Nanobody changes against a Paenibacillus DUF1643 domain-containing protein

The target is a DUF1643 domain-containing protein from Paenibacillus, possibly shown here as a single domain: MKQGAMFDSERKYRYLLTREWDITRPKLLYIMLNPSTANESSEDQTSRQCLFFANKFQYGSLEVVNLYSLRSTDPKRLKESLIDPVGLETDKYIIEAALRADRVVIAWGEKHFFNKRDKKVME
The starting binder is a nanobody, numbered straight along the chain shown rather than by an antibody scheme: QVQLVESGGGLVQAGGSLRLSCVVSGSVSYILEAGWYRQAPGKQRELVAAILLNGRTNYVDSVKGRFTISKDNAKKTVYLQMNSLKPEDTADYFCNLLLLGRGLSEVWGQGTQVTVSS

Backbone model:
């Protein structure tokens, strides 16, 4: 499996997470609220779940972008931070990933966007 | 503020055709995805067709070869051409946009009813 991530120079912002295991299959894009702890070489619970569903539904690659690219474990603190939570390149990475994708899934907040398109096939 | 108005639903005999329209009003920077969803009574809302920013399309298996999603950027309109309609296509059909502008937002129309009689 080919793995990658794109950060700013200080690694405070994760703009993109990439995983590729079958280039002959479609590419899935997740748009999330903020980054999980996964990076170019490690997975967390969130990224493992995304990989599982992408493979189950016959995708061959996964990209993850975020509305707020600042790395944080508490989404509620994004609005109260003195640090820019979005990141300078966030919209660029969202648009470029959307141009590469075969499918887009919103996976932020209550998860209702995460499952709305294929909810009946996810068990 | 962005609003969606669907039209083109109605009553049609099995084997017939309808064309749904979704007119987008307001100022929009990027439409990352536009789609048609449907909901039959007592059922969950399901994706029918989507068209992405790059022009790629996705369809639920039950409508492949029968339905075609398209867009007209000049008219700010998203279409669903529905051919060879079946009674199981009976549902409320909803237009949906995923927008990137000042943040990410999702906008839904109020829906248009499609009824396919046998």
């Amino acid at each position: 499996m080919k793995q990658g991530a794109m950060f700013d120079s200080e690694r405070k912002y994760r703009y993109l997470l990439t995983r590729e295991w079958d280039i002959t299959r479609p590419k899935l894009l997740y748009i999330m609220l903020n980054p999980s702890t996964a990076n170019e070489s490690s997975e967390d619970q969130t990224s493992r779940q995304c990989l599982f569903f992408a493979n189950k539904f016959q995708y061959g690659s996964l990209e993850v972008v975020n509305l707020y690219s600042l790395r944080s474990t508490d989404p509620k603190r994004l609005k109260e931070s003195l640090i820019d939570p979005v990141g300078l390149e966030t919209d660029k990475y969202i648009i470029e990933a959307a141009l590469r994708a075969d499918r887009v899934v919103i996976a932020w907040g209550e998860k209702h966007f995460f499952n709305k398109r294929d909810k009946k096939v996810m068990e | 503020q962005v609003q969606l108005v669907e039209s083109g639903g109605g009553l049609v005999q099995a084997g017939g055709s309808l064309r749904l329209s979704c007119v987008v009003s307001g100022s929009v920077s990027y439409i990352l995805e536009a789609g048609w969803y449907r909901q039959a009574p007592g059922k969950q809302r399901e994706l029918v067709a989507a068209i992405l920013l790059n022009g790629r399309t996705n369809y639920v298996d039950s409508v492949k070869g029968r339905f075609t999603i398209s867009k007209d950027n000049a008219k700010k309109t998203v279409y669903l051409q529905m051919n060879s309609l079946k009674p199981e296509d009976t549902a409320d059909y909803f237009c949906n946009l995923l927008l990137l502008g000042r943040g990410l937002s999702e906008v839904w129309g109020q829906g248009t009813q499609v009824t396919v009689s046998s």
Every structure here is modelled, and every change in binding reflects how a structure prediction model rates the interface of each variant; nothing was measured.

The first mutant carries Y30V and L32Y in CDR1 and L98H in CDR3, and its modelled interface deteriorates sharply against the parent sequence. In the parent, Tyr30 packs against the target's Ile95, Leu32 makes only light contact with the target's Ile31, Ile94 and Ala98, and Leu98 sits against the target's Ile106. With the three changes together, the model finds no placement it trusts. One possible reason is that histidine is more polar than leucine and suits an isoleucine neighbor less well, but the three effects cannot be separated. The parent is kept.

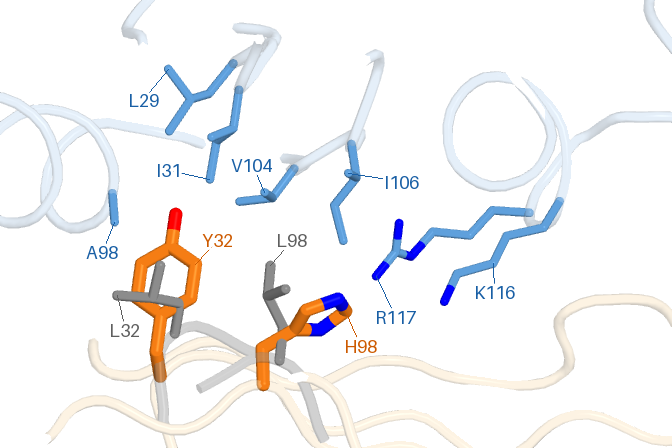
L32Y and L98H laid onto the earlier design's pose, with the old side chains in gray, the new ones in orange and target residues including Ile31, Ala98 and Ile106 in blue. Only one of the repeated predictions is pictured each time, with dashes for its possible hydrogen bonds; the text follows the consensus of the predictions, so the two can differ.

The next mutant combines L32G in CDR1, L53E in CDR2 and E106L in CDR3, and it brings a large predicted loss. Leu53 of the parent packs on the target's Leu99, while Glu106 lies against the target's Phe113. None of these contacts survives in a pose the model is sure of. Placing a charged glutamate where leucine met a greasy leucine probably hurts, though the other two changes may contribute as much. The parent sequence stays as it was.

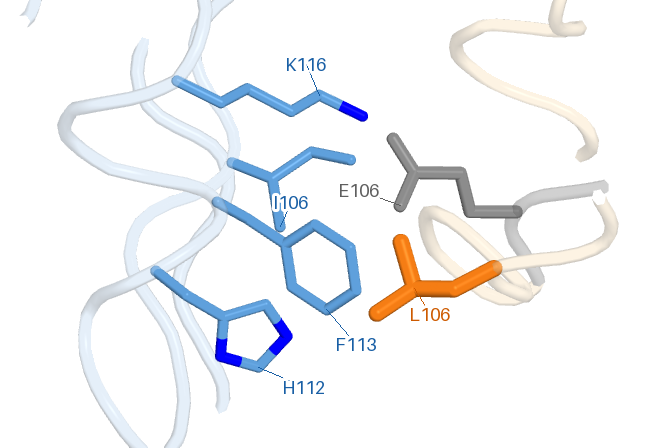
E106L laid onto the earlier design's pose, near the target's Ile106, His112, Phe113 and Lys116.

Y30K and L32V in CDR1 come together with L53N in CDR2 in the following mutant, whose predicted affinity is far lower. All three positions face nonpolar parts of the target in the parent: Tyr30 meets Ile95, Leu32 lightly touches Ile31, Ile94 and Ala98, and Leu53 packs on Leu99. The variant has no reliable modelled pose. Lysine and asparagine are both more polar than the residues they replace, which may suit this greasy surface poorly. Nothing is carried forward.

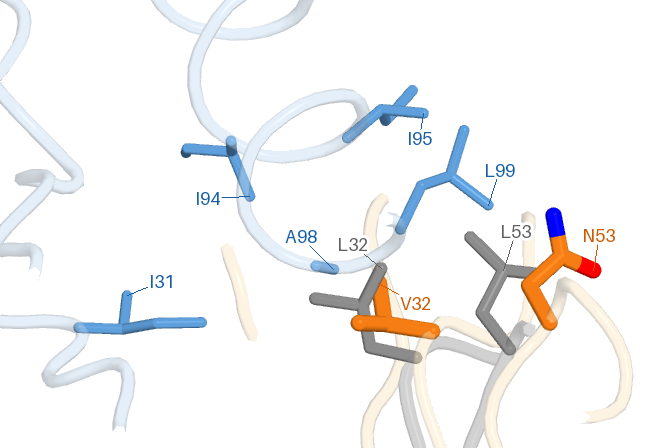
L53N and L32V beside the target's Ile31, Ile94, Ile95, Ala98 and Leu99.

Another triple mutant has L32D in CDR1, N54F in CDR2 and L100V in CDR3, and again the modelled interface deteriorates by a wide margin. In the parent, the side chain of Asn54 hydrogen-bonds to the backbone of the target's Leu99 and Ala101, and Leu100 packs on the target's Asp91, Ile94 and Ile95. The model cannot place the variant with confidence. Phenylalanine cannot make the hydrogen bonds of the asparagine side chain, a plausible part of the loss, but Asp32 and Val100 are also present. The parent sequence is unchanged.

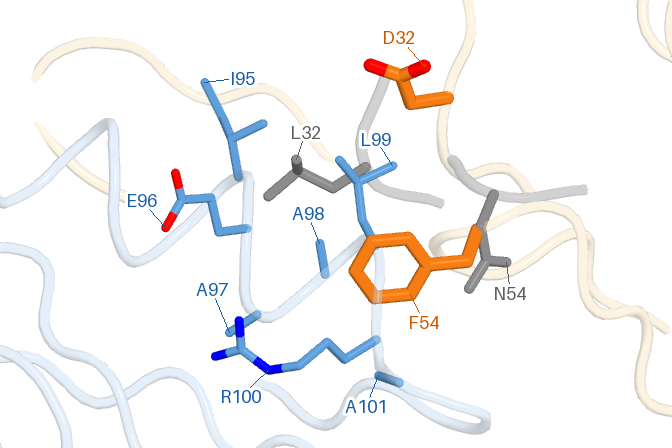
N54F and L32D laid onto the earlier design's pose, near target residues including Ile95, Ala98, Leu99 and Ala101.

N96E, a single change in CDR3, leaves predicted affinity about where it was. Asn96 has no lasting contact with the target in the parent, and neither does the glutamate, although the modelled pose moves somewhat. A side chain that touches nothing steadily has little to lose, which probably explains the flat result. The change is not kept.

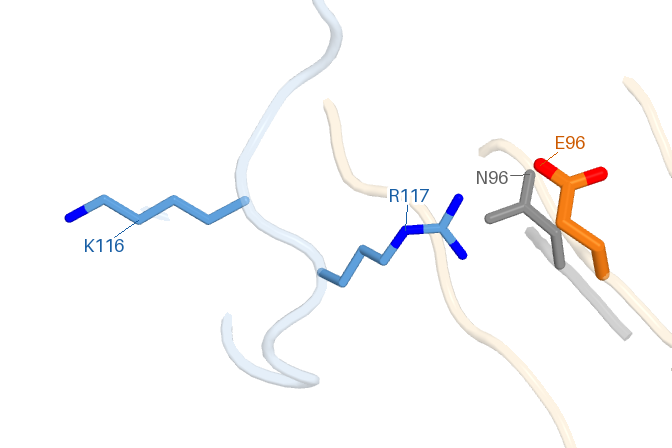
N96E near the target's Lys116 and Arg117.

L104Y, also in CDR3 and also alone, improves the modelled interface. Leu104 packs on the target's Leu67 and Trp108; Tyr104 keeps both contacts and adds a hydrogen bond to Trp108. Tyrosine offers an aromatic ring and a polar group at once, which likely suits this spot. The pose shifts too: Leu32 now packs on the target's Ile31 and Glu33 on its Ile106, while Leu53 moves from Leu99 to Ile95. Tyr104 joins the parent sequence.

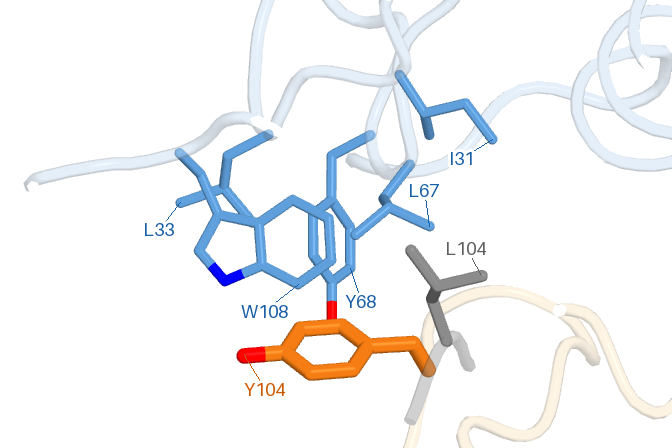
L104Y among the target's Ile31, Leu33, Leu67, Tyr68 and Trp108.

On that new parent, L52M and N54G in CDR2 are combined with L100Y in CDR3, and there is a further predicted gain. Leu52 packs only on the target's Val104, whereas Met52 reaches Ala98, Ala101, Asp102, Arg103 and Val104. Gly54 gives up the hydrogen bonds Asn54 made to the backbone of Ala98 and Ala101. Tyr100 still packs on the target's Asp91, Ile94 and Ile95 and now hydrogen-bonds to Asp91, while Glu33 forms a salt bridge with the target's Arg103 as the pose shifts. The wider reach of the flexible methionine may help, but the gain belongs to the set. All three changes are carried forward.

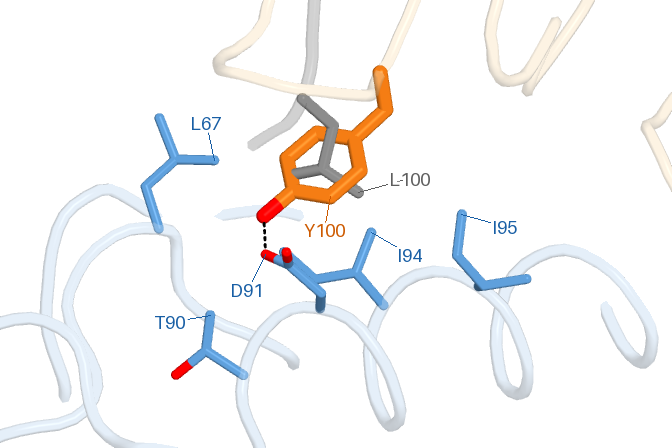
L100Y beside the target's Leu67, Thr90, Asp91, Ile94 and Ile95.

Y100R is tried alone, and predicted affinity holds about level. Tyr100 hydrogen-bonds to the target's Asp91 and packs on it and on Ile94 and Ile95; Arg100 exchanges all this for a salt bridge with Asp91. The pose adjusts, with Tyr104 hydrogen-bonding to Asp91 and leaving the target's Ile106. A positive charge facing an aspartate probably makes up for the lost packing. Tyr100 remains in the parent sequence.

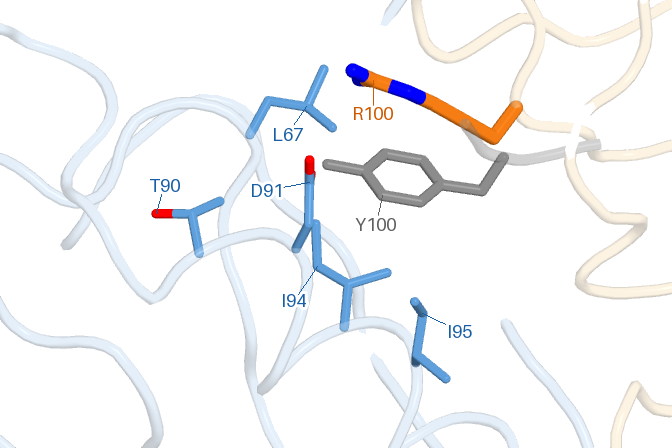
Y100R near the target's Leu67, Thr90, Asp91, Ile94 and Ile95.

E33I in CDR1, R56I in CDR2 and L98F in CDR3 make up the next mutant, and the predicted loss is large. Glu33 of the parent bridges to the target's Arg103 and packs on Val104, Arg56 bridges to the target's Asp102, and Leu98 packs on Ile106 and Arg117. The variant yields no dependable pose. Two charged side chains, each facing an opposite charge, become isoleucines that cannot form salt bridges, and this is a likely source of trouble, though Phe98 could share in it. The parent is retained.

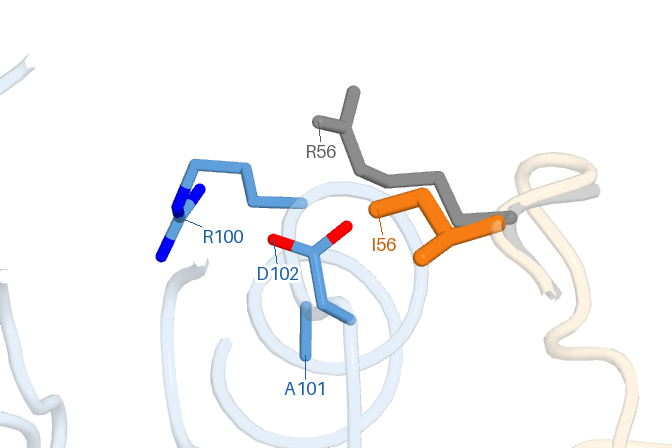
R56I laid onto the earlier design's pose, near the target's Arg100, Ala101 and Asp102.

The mutant with R102G, Y104L and S105R, all in CDR3, has higher predicted affinity than the parent sequence. Position 104 thus returns to its original leucine, which packs on the target's Ile31, Leu67 and Trp108, where Tyr104 had met Leu67, Ile106 and Trp108. Neither residue 102 nor residue 105 has a steady target contact before or after. The contacts do not explain the gain, and no single change can claim it. All three enter the parent sequence.

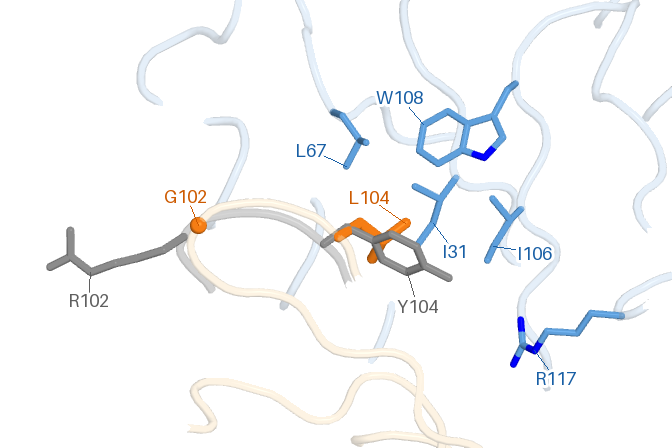
Y104L and R102G near the target's Ile31, Leu67, Ile106, Trp108 and Arg117.

G54R and R56Y in CDR2 are then paired with Y100N in CDR3, and the modelled interface becomes far worse. Gly54 only grazes the target's Ala98 and Leu99. Arg56 does much more, with a salt bridge to Asp102 and a hydrogen bond to the backbone of the target's Arg100, while Tyr100 hydrogen-bonds to Asp91 and packs on it and Ile94. No trustworthy pose emerges for the variant. Tyrosine at 56 lacks the positive charge that answers Asp102, which may matter, but the trial does not isolate it. The parent sequence stands.

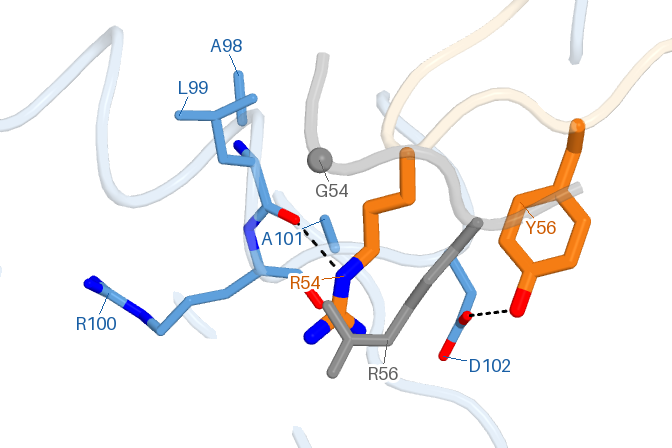
G54R and R56Y near the target's Ala98, Leu99, Arg100, Ala101 and Asp102.

Y30L, a lone change in CDR1, makes next to no difference to predicted affinity. Tyr30 packs on the target's Ile95, and so does Leu30; the binder's Leu47 also picks up packing on the target's Arg103. Both side chains are large and largely nonpolar, which probably makes them interchangeable against an isoleucine. Tyr30 is kept.

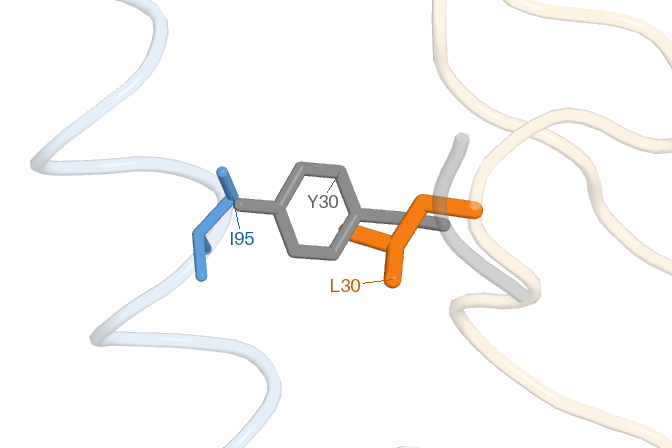
Y30L beside the target's Ile95.

E33G, also a single CDR1 change, causes a large predicted loss. In the parent, Glu33 forms salt bridges with the target's Arg103 and Arg117, hydrogen-bonds to the backbone of Val104 and packs on that residue. Gly33 has no steady contact at all. Two other binder residues also let go of Arg117: Tyr37 loses a hydrogen bond and Glu106 a salt bridge. Removing a negative charge set between two arginines is the likely cause. Glu33 stays.

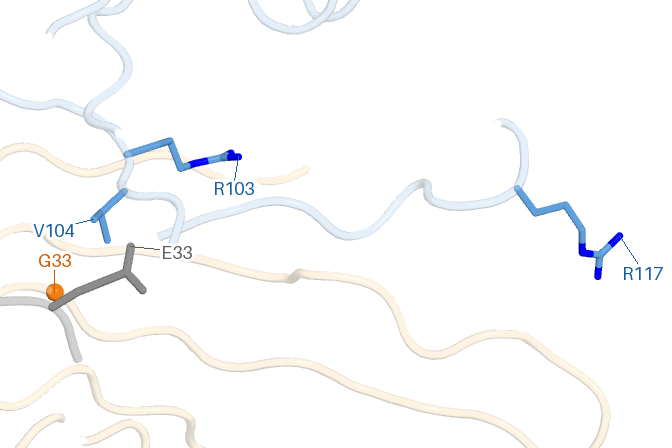
E33G near the target's Arg103, Val104 and Arg117.

M52F and G54S in CDR2, together with Y100L in CDR3, sharply lower predicted affinity. Met52 packs along the target's Ala98, Ala101, Asp102, Arg103 and Val104, Gly54 sits lightly by Ala98 and Leu99, and Tyr100 holds Asp91 and Ile94. The model is left without a pose it can support. Phenylalanine is bulkier and more rigid than methionine and may fit less easily, but the other changes could be responsible. The parent sequence does not change.

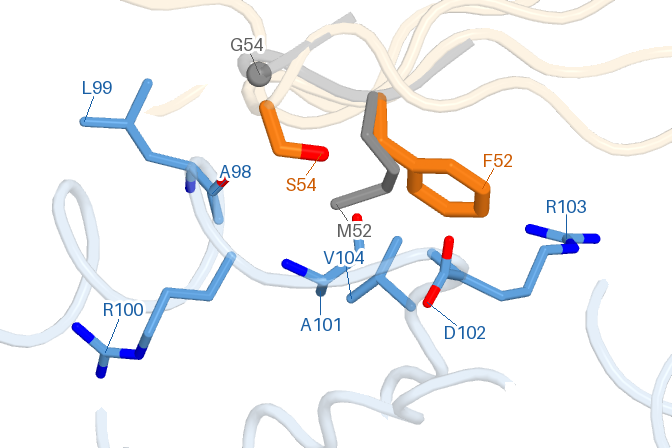
M52F and G54S laid onto the earlier design's pose, near target residues including Ala98, Ala101, Asp102 and Val104.

L53S and N58I in CDR2 join L104V in CDR3, and the result is another large predicted loss. Leu53 packs on the target's Ala98 and Leu99; Ser53 stays on Ala98, hydrogen-bonding to its backbone, but no longer meets Leu99. Ile58 finds a new contact with the target's Val121. Val104 holds Ile31 and Trp108 and trades Leu67 for Ile106, and Leu32 loses Ala98. Serine and valine are both smaller than leucine, so thinner nonpolar packing may be to blame, though the share of each change is unknown. The parent is kept.

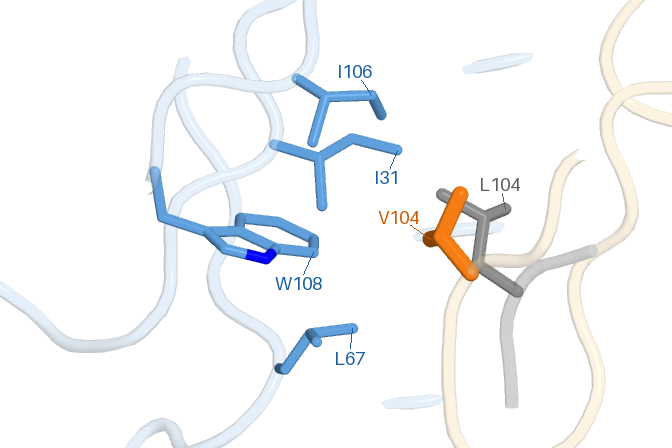
L104V near the target's Ile31, Leu67, Ile106 and Trp108.

L32A in CDR1, L53S in CDR2 and Y100N in CDR3 are combined in one more mutant, and the modelled interface deteriorates heavily. The parent's Leu32 packs on the target's Ala98, Leu53 on Ala98 and Leu99, and Tyr100 on Asp91 and Ile94, with a hydrogen bond to Asp91. The variant's placement is too uncertain to read. All three replacements are smaller, which probably strips away nonpolar contact, but they cannot be told apart. None is carried forward.

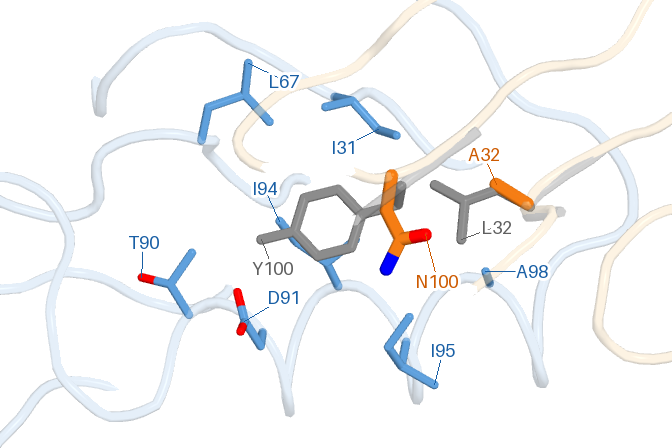
Y100N and L32A laid onto the earlier design's pose, near target residues including Ile31, Asp91, Ile94 and Ala98.

The best design overall is therefore the parent that took on R102G, Y104L and S105R. It differs from the start by L52M, N54G, L100Y, R102G and S105R, and its predicted affinity is much higher than that of the starting nanobody: QVQLVESGGGLVQAGGSLRLSCVVSGSVSYILEAGWYRQAPGKQRELVAAIMLGGRTNYVDSVKGRFTISKDNAKKTVYLQMNSLKPEDTADYFCNLLLYGGGLREVWGQGTQVTVSS

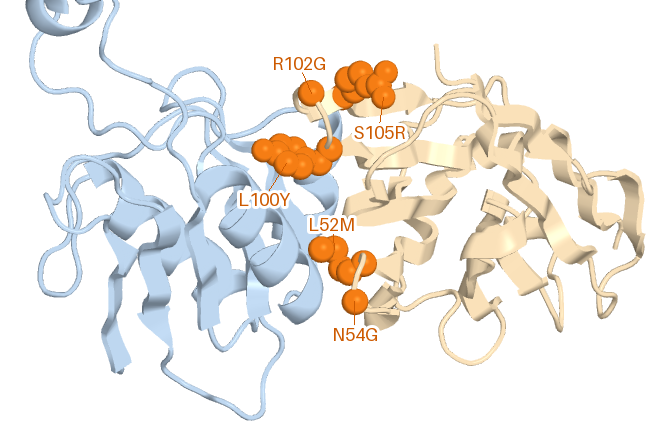
The whole final complex, with the target in pale blue, the binder in pale orange and the side chains that differ from the start as orange spheres.

What the predictions favor on this target is a greasy center flanked by matched charges. The clearest requirement is a glutamate at binder position 33, facing the target's Arg103 and Arg117: glycine there is costly on its own, and isoleucine appears only in a failing set. Arg56 opposite the target's Asp102 and Glu106 opposite its Arg117 look worth keeping for the same reason, although their replacements were never tested alone.

Position 100 favors a long side chain that can answer the target's Asp91. Tyrosine and arginine come out about equal there, while valine, asparagine and leucine occur only in sets that lose heavily. Position 104 wants a sizeable nonpolar or aromatic residue against Leu67 and Trp108; leucine and tyrosine both serve, and valine is doubtful. Leucines at 32, 53 and 98 suit the nonpolar surface, and methionine at 52 accompanies a gain. Position 30 accepts tyrosine or leucine, and position 96 tolerates glutamate. The things to avoid are losing the charge at 33 and, with less certainty, placing polar or much smaller side chains at 32 and 53.